# Reshaping a helical minibinder against a nematode galectin

Our target was a galectin from an Ascaridoidea roundworm, possibly a single domain of it: MPVTFEHERYNLSVPFTSSMHGLQDGQRVRIVGLPNADASHFTVNLRRGDNINFHFNPRFNQGCVVMNNREYGEWQAEEYINSVPFTPGKLFTLDLVCCCGSIEIHVDGHAVGKFAIRGDLNNVDGVEVEGDVHVHSLHYNI

We began with this 80-residue minibinder: DPTDGLSAEQLEALLQESLRTARQLFARMDRLQAQMIVAERETGDKAEYAKLKAQLDVVQDAYMETTFKIVRYQQKLAAQ

In silico complex, binder last:
Amino acid sequence: MPVTFEHERYNLSVPFTSSMHGLQDGQRVRIVGLPNADASHFTVNLRRGDNINFHFNPRFNQGCVVMNNREYGEWQAEEYINSVPFTPGKLFTLDLVCCCGSIEIHVDGHAVGKFAIRGDLNNVDGVEVEGDVHVHSLHYNI
Amino acid sequence: DPTDGLSAEQLEALLQESLRTARQLFARMDRLQAQMIVAERETGDKAEYAKLKAQLDVVQDAYMETTFKIVRYQQKLAAQ
Repeated sequence: MPVTFEHERYNLSVPFTSSMHGLQDGQRVRIVGLPNADASHFTVNLRRGDNINFHFNPRFNQGCVVMNNREYGEWQAEEYINSVPFTPGKLFTLDLVCCCGSIEIHVDGHAVGKFAIRGDLNNVDGVEVEGDVHVHSLHYNI
Repeated sequence: DPTDGLSAEQLEALLQESLRTARQLFARMDRLQAQMIVAERETGDKAEYAKLKAQLDVVQDAYMETTFKIVRYQQKLAAQ
């Protein structure tokens, strides 16, 4: 059976926030993007209003990915991936996969990390992208 | 500009064709990525992973080109 893509957005001007209606187990946010040739860092946030349920921040300048959440204005404990699974100037597919209380991170068919959700994903109302990246498409299923 | 002189109907037809193509390429990318996960996690077959990655790169390039067309047609239609 072919996959039905209920939400597809193209050529999004960064920074942006695109509305969404939560993530449940098995659902994902997929971004096809291109980090700028001189990229320093970029950020993908899954938001609930002013809260950030999942913050994903590849830092080319530091050689790591920083992950966190923010609740009521307060950043929580940082978690790290000790490499950057993106290459400046090379197109990537990023999946943020909701699974069993976690986000599993896939880049180009490679599972690169996991973040245990400290809140809830079913009330996420936005996906936000900021920084040194061009977004060719954004997809999510409900 | 290859879209100069096209009617709104012609632009809409090109847009719909490009959207269809993008959806087909996206489905191919999805299947390749799923196979790559299996090759990495379940079999550890590095040669198969590399073969799939090369195919994914080709499909991703076609996808990127198609998304540029979609944006161009949408912008032209919005300017009508």

The site was a face of the target made of strands and their neighbouring loops, and the binder laid two helices across it. At one end, target Y10 met binder L19, T67 and I70. In the middle, target V32, L91 and H139 offered surfaces for larger side chains, near the charged R30. At the other end lay the target loop carrying D108 and G109.

All the structures and effects here were computed, by comparing predicted interfaces, and none was measured. Each candidate was built on the best design so far, which we will call the template, and judged against it.

## R23Y and Q33K

We start with two substitutions in the binder's first helix. R23 formed a salt bridge with target E8, and Q33 rested against target T93 and G109.

From what the model said, R23Y with Q33K likely diminished binding severely, and the template stayed. The candidate could not be placed reliably on the target. Tyrosine cannot supply the positive charge that paired with E8, but either substitution could have been responsible.

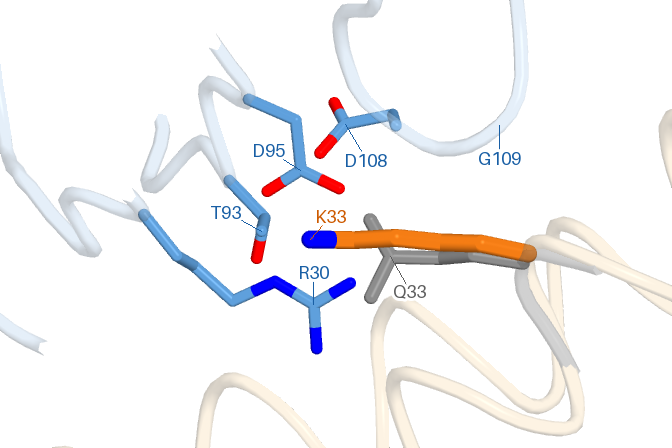
Q33K, with the variant laid onto the earlier pose near target R30, T93, D108 and G109; the old side chain is gray, the new one orange and the target's residues blue. These views use one predicted model apiece and draw its polar contacts as dashes; some don't hold up in repeat predictions, and the text doesn't count them.

## K53S and Y63H

In the second helix, K53 lay against target D108. Y63 covered target V32 and S137 and made a hydrogen bond to that serine.

Grafting K53S and Y63H onto the template loosened its predicted grip, so neither was kept. The binding mode became uncertain. Serine gives up lysine's reach and charge, and histidine is shorter and more polar than tyrosine, so both are plausible causes.

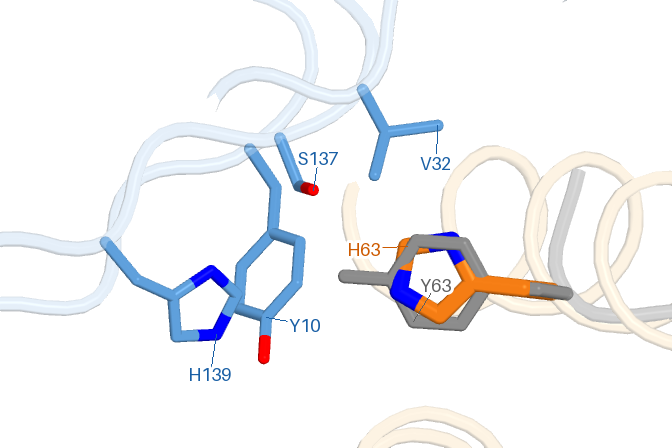
Y63H beside target Y10, V32, S137 and H139.

## Y63D

Here Y63 changed alone, with the same contacts to target V32 and S137 at stake.

According to the structural model, Y63D decreased binding sharply, and it was dropped. No dependable pose emerged. Tyrosine offers a ring for a hydrophobic surface and a hydroxyl for a polar partner. Aspartate probably fell short on reach while putting a charge beside the nonpolar V32.

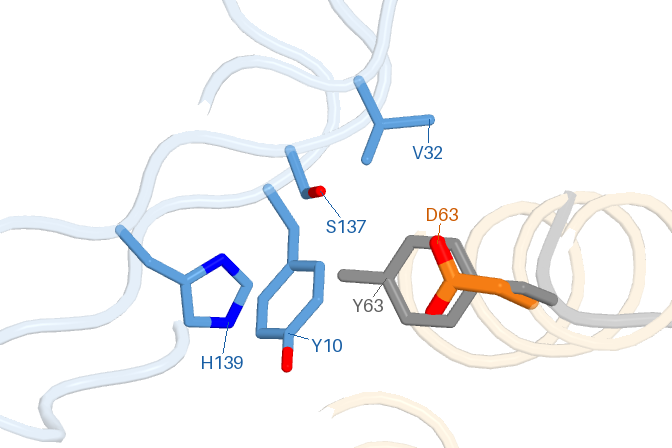
Y63D with target Y10, V32, S137 and H139.

## R23L

This candidate changed only binder R23, the salt-bridge partner of target E8.

Once R23L was made, the predicted interaction was badly undermined, and arginine stayed. The model could not settle on a complex. Leucine is comfortable in a helix, so the likelier problem was the loss of a long, positive side chain facing E8.

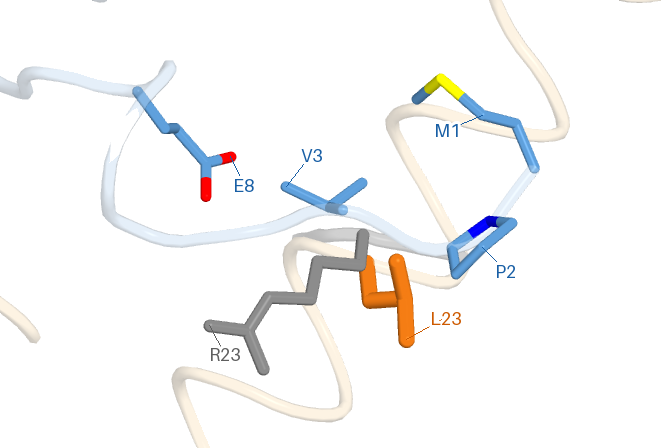
R23L near target M1, P2, V3 and E8.

## F68Y

Binder F68, in the second helix, leaned against target H136. Tyrosine adds a hydroxyl to that ring.

From what the model said, F68Y likely enhanced binding, and this candidate became the template. Y68 still lay against H136. The hydroxyl may suit a partly exposed position beside a polar ring, but no new hydrogen bond from it appeared, so the contacts leave the gain unexplained.

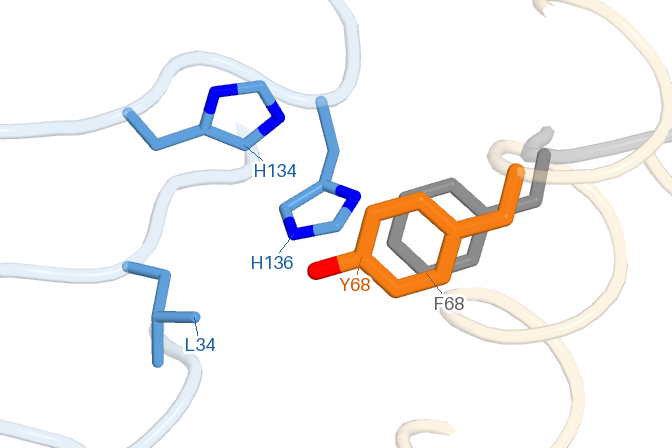
F68Y alongside target L34, H134 and H136.

## R23N and Q60H

This pair touched both helices. R23 paired with target E8, while Q60 rested on target L91 and hydrogen-bonded to T93 and D108.

Grafting R23N and Q60H onto the template greatly loosened its predicted grip, and we carried neither forward. The pose could no longer be trusted. Asparagine, like tyrosine and leucine before it, removes the charge at position 23. That could be reason enough, leaving the effect of Q60H unknown.

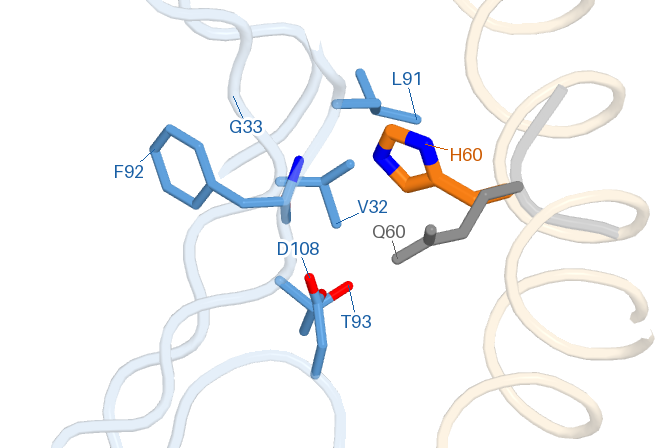
Q60H, with the variant laid onto the earlier pose near target L91, T93 and D108.

## L19Q

Binder L19, in the first helix, sat against the aromatic ring of target Y10.

According to the structural model, L19Q decreased binding steeply, and it was set aside. Q19 found no lasting partner, and the template's hydrogen bond from binder T67 to target H136 disappeared. A polar amide was probably a poor cover for Y10, and the disturbance seems to have reached the other helix.

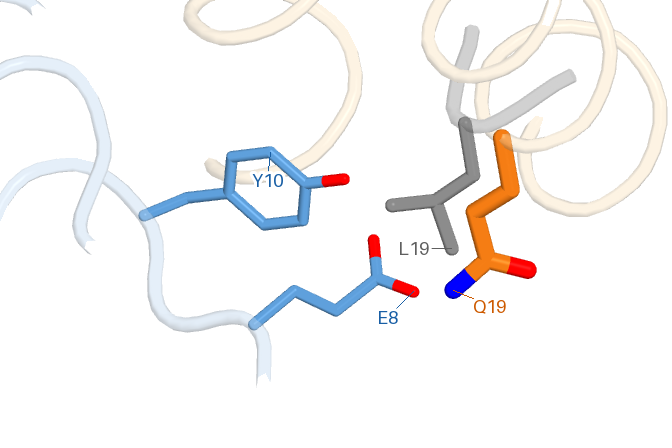
L19Q near target E8 and Y10.

## L19F

The same leucine, with its contact to target Y10, was now exchanged for an aromatic residue.

Once L19F was made, the modelled interaction was undermined, so leucine remained. F19 did touch Y10. Binder Q33 gained a hydrogen bond to target T93, and binder D57 a salt bridge to target K90, while binder I37 lost target H110. The bulkier ring may have fitted less well, and we see that added polar contacts need not mean a better design.

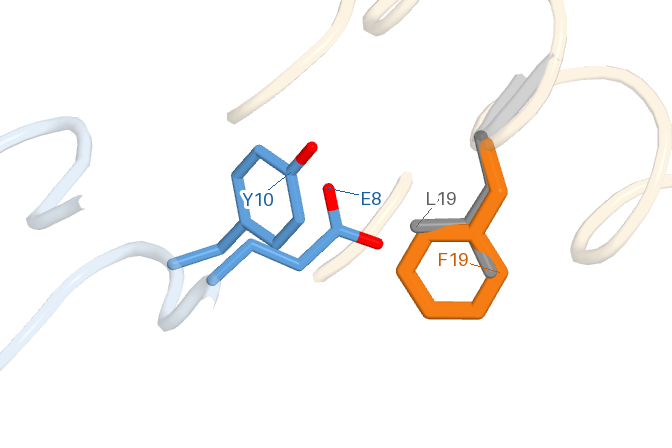
L19F near target E8 and Y10.

## L19V and Y49M

Again L19 was the residue against target Y10. Binder Y49, which began with a hydrogen bond to the backbone of target D108, only grazed D108, G109 and H110 in this template.

From what the model said, L19V with Y49M likely diminished binding, and the template stood. The binder shifted: V19 left Y10 for target V3 and F5, and M49 held no regular contact. Binder Q16 reached the target's N-terminus, but binder F26, M36 and I37 lost target F5, G109 and H106, respectively. Valine may have been too short for Y10, although we cannot separate the two substitutions.

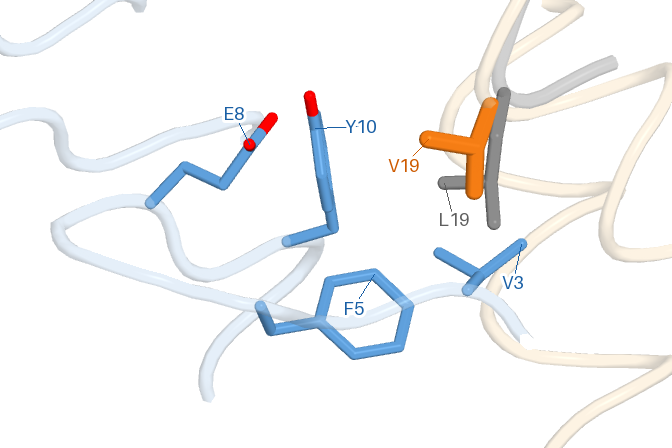
L19V among target V3, F5, E8 and Y10.

## Q60V and Q74T

Binder Q60 touched target L91 and hydrogen-bonded to T93 and D108. Q74, farther along the second helix, had no persistent partner on the target.

Grafting Q60V and Q74T onto the template drastically loosened its predicted grip, and both were discarded. There was no credible docked arrangement. Position 60 is the natural suspect because it was at the interface, but both new residues are beta-branched and could have weakened the helix.

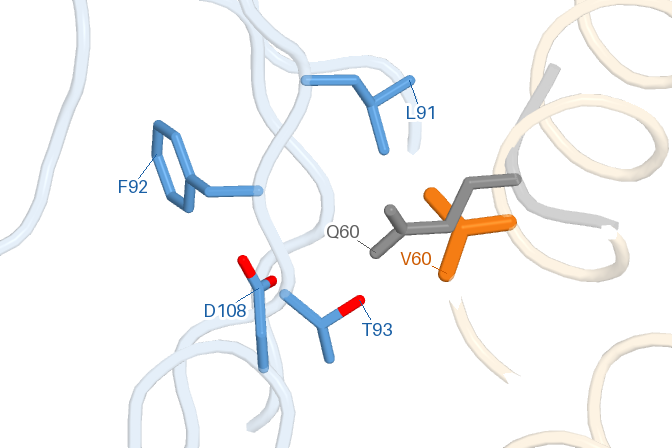
Q60V beside target L91, F92, T93 and D108.

## F26Y

Binder F26, in the first helix, nestled against target F5, R30 and H139.

According to the structural model, F26Y decreased binding, and phenylalanine was retained. Y26 hydrogen-bonded to R30 and kept H139, but lost F5. The pose moved, taking binder Q33 off target T93 and G109, and binder M36 off G109. Accommodating the hydroxyl apparently cost more than its bond returned. The same chemical change had been favored at position 68, so the surroundings matter.

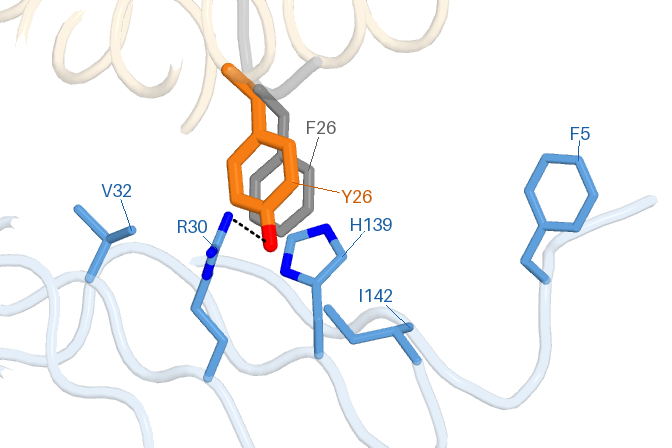
F26Y with target F5, R30, V32 and H139.

## L19K

We return to binder L19 and its contact with target Y10, this time introducing a positive charge.

Once L19K was made, the computed interaction was heavily undermined, and the template was unchanged. K19 held on to nothing, despite the nearby target E8. The hydrogen bond from binder T67 to target H136 vanished again, though binder I37 gained a backbone hydrogen bond with target G109. Taken together, the variants suggest that position 19 needs a hydrophobic side chain of about leucine's size.

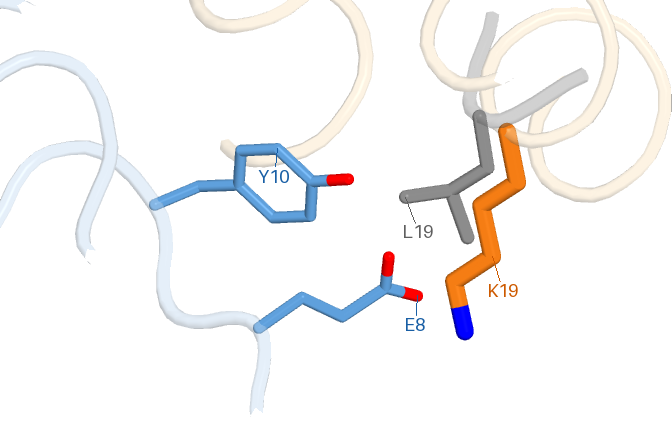
L19K near target E8 and Y10.

## Q33H

Binder Q33 lay against target T93 and G109. Histidine replaces its flexible amide with a ring.

From what the model said, Q33H likely diminished binding, and this candidate was not adopted. H33 kept both neighbours and added target D108. However, binder Q60 lost its hydrogen bond to D108, and binder R41 its salt bridge to target E104. Perhaps the ring competed with Q60 for the same aspartate.

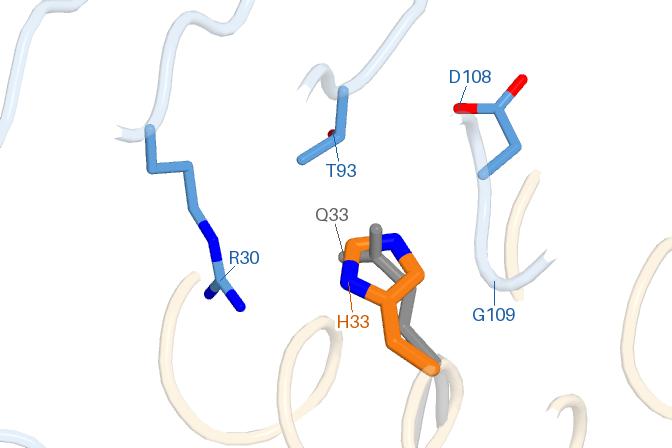
Q33H among target R30, T93, D108 and G109.

## T67K

Binder T67 touched target Y10 and, in this template, hydrogen-bonded to target H136.

Grafting T67K onto the template loosened its predicted grip dramatically, and threonine stayed. The model gave no convincing placement. Threonine offers a methyl group and a hydroxyl close to the backbone, and a long, charged lysine probably could not fit the same space.

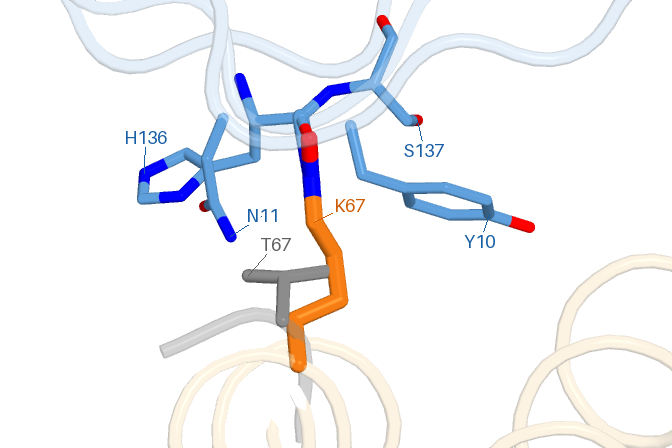
T67K beside target Y10, N11, H136 and S137.

## Y49L

Now binder Y49, which just brushed target D108, G109 and H110, was changed alone.

According to the structural model, Y49L decreased binding, so it was left behind. L49 had no stable contact with the target. Binder E40 stopped resting against target H110, and binder R41 lost its salt bridge to target E104. The tyrosine may have braced this end of the binder despite its faint direct contact.

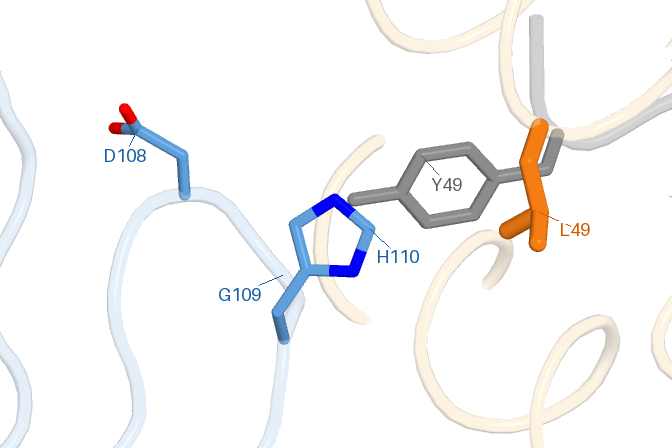
Y49L near target D108, G109 and H110.

## Q33H and Q60E

These binder positions faced the same patch. Q33 touched target T93 and G109, while Q60 touched target L91 and hydrogen-bonded to T93 and D108.

Once Q33H and Q60E were made, the predicted interaction was strengthened, and both joined F68Y in the template. The pose shifted. H33 lay against D108, and E60 kept L91 without the old hydrogen bonds. Binder F26 gained target V32, and binder T67 and Y68 reached target N11, while binder M36, I37 and E40 each gave up contact near the D108 loop.

Q33H alone had been unfavorable, so the gain presumably depended on Q60E, which was never tried by itself. Glutamate may have yielded D108 to the histidine and let the helices settle differently.

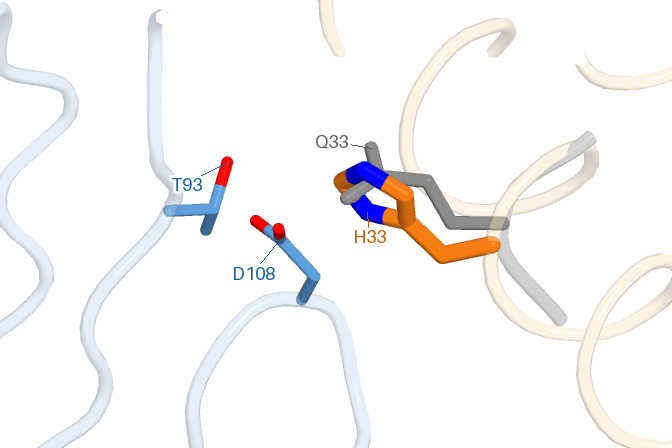
Q33H near target T93 and D108, with the old binder laid onto the new pose.

## I70A

Binder I70, in the second helix, was another of the residues pressed against target Y10.

From what the model said, I70A likely diminished binding by a wide margin, and isoleucine was kept. A70 no longer reached the target consistently. Binder Y63 also lost its close packing with target S137, as did binder T67 with target H136. Removing hydrophobic bulk at Y10 seems to have unseated a whole stretch of helix.

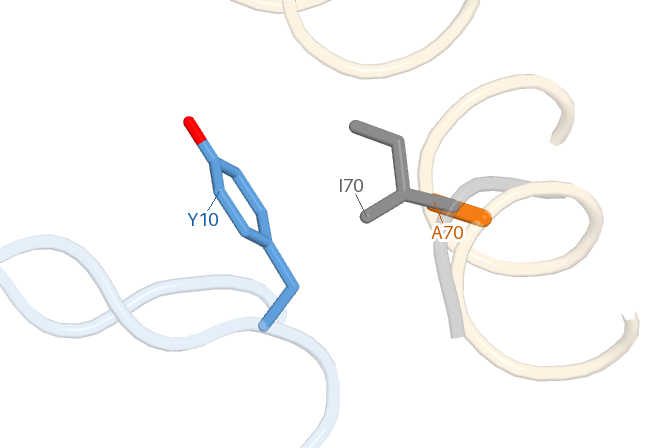
I70A beside target Y10.

## D30P

Binder D30, within the first helix, formed a salt bridge with the target's R30.

Grafting D30P onto the template improved its predicted grip, and the substitution was kept. P30 made only glancing contact with R30, and binder R41 replaced binder E40 as the hydrogen-bond partner of target H110. The contacts do not explain this result. Proline removes the salt bridge and usually strains a helix, so we should be cautious about generalizing.

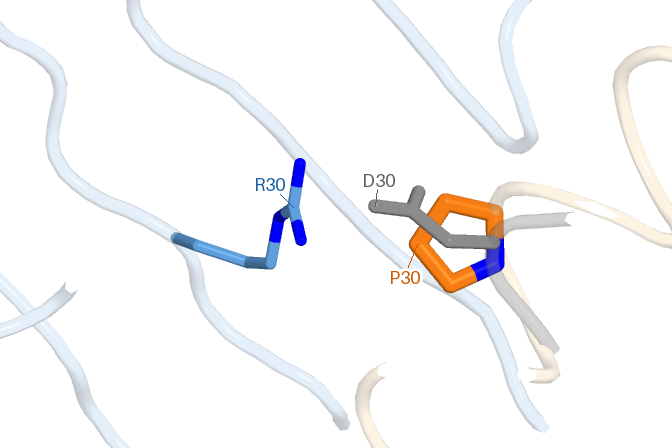
D30P beside target R30.

## The resulting design

The best design overall carried D30P, Q33H, Q60E and F68Y: DPTDGLSAEQLEALLQESLRTARQLFARMPRLHAQMIVAERETGDKAEYAKLKAQLDVVEDAYMETTYKIVRYQQKLAAQ

Its interface was modelled with confidence, and it was predicted to bind far better than the starting design.

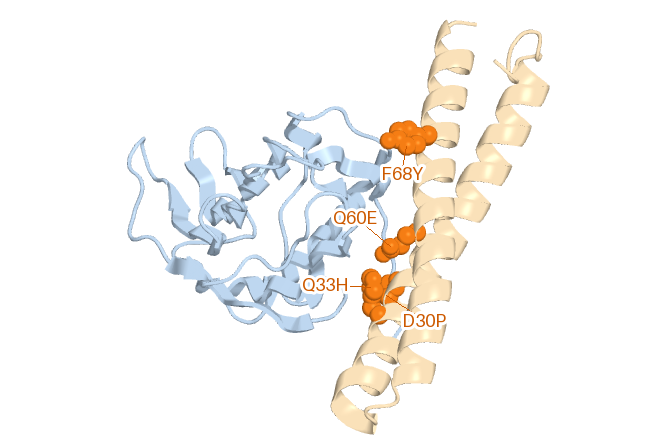
The whole final complex, with the target in pale blue, the binder in pale orange and the side chains that differ from the start as orange spheres.

## What this target wants from a binder

The predictions favor hydrophobic cover for target Y10, with leucine at binder position 19 and isoleucine at 70, joined by A22 and V71. They favor a compact threonine at 67, between target Y10 and H136, and arginine at 23, opposite target E8.

Across the strands, they favor phenylalanine at binder position 26 against target F5, R30, V32 and H139, tyrosine at 63 for target V32 and S137, and tyrosine at 68 beside target N11 and H136. Near target D108 and L91, they favor histidine at 33 when paired with glutamate at 60, and tyrosine over leucine at 49. The salt bridge to target R30 appeared dispensable.

The predictions argue against polar or oversized residues at binder position 19, loss of charge at 23, a hydroxyl at 26, aspartate at 63, lysine at 67 and a small side chain at 70.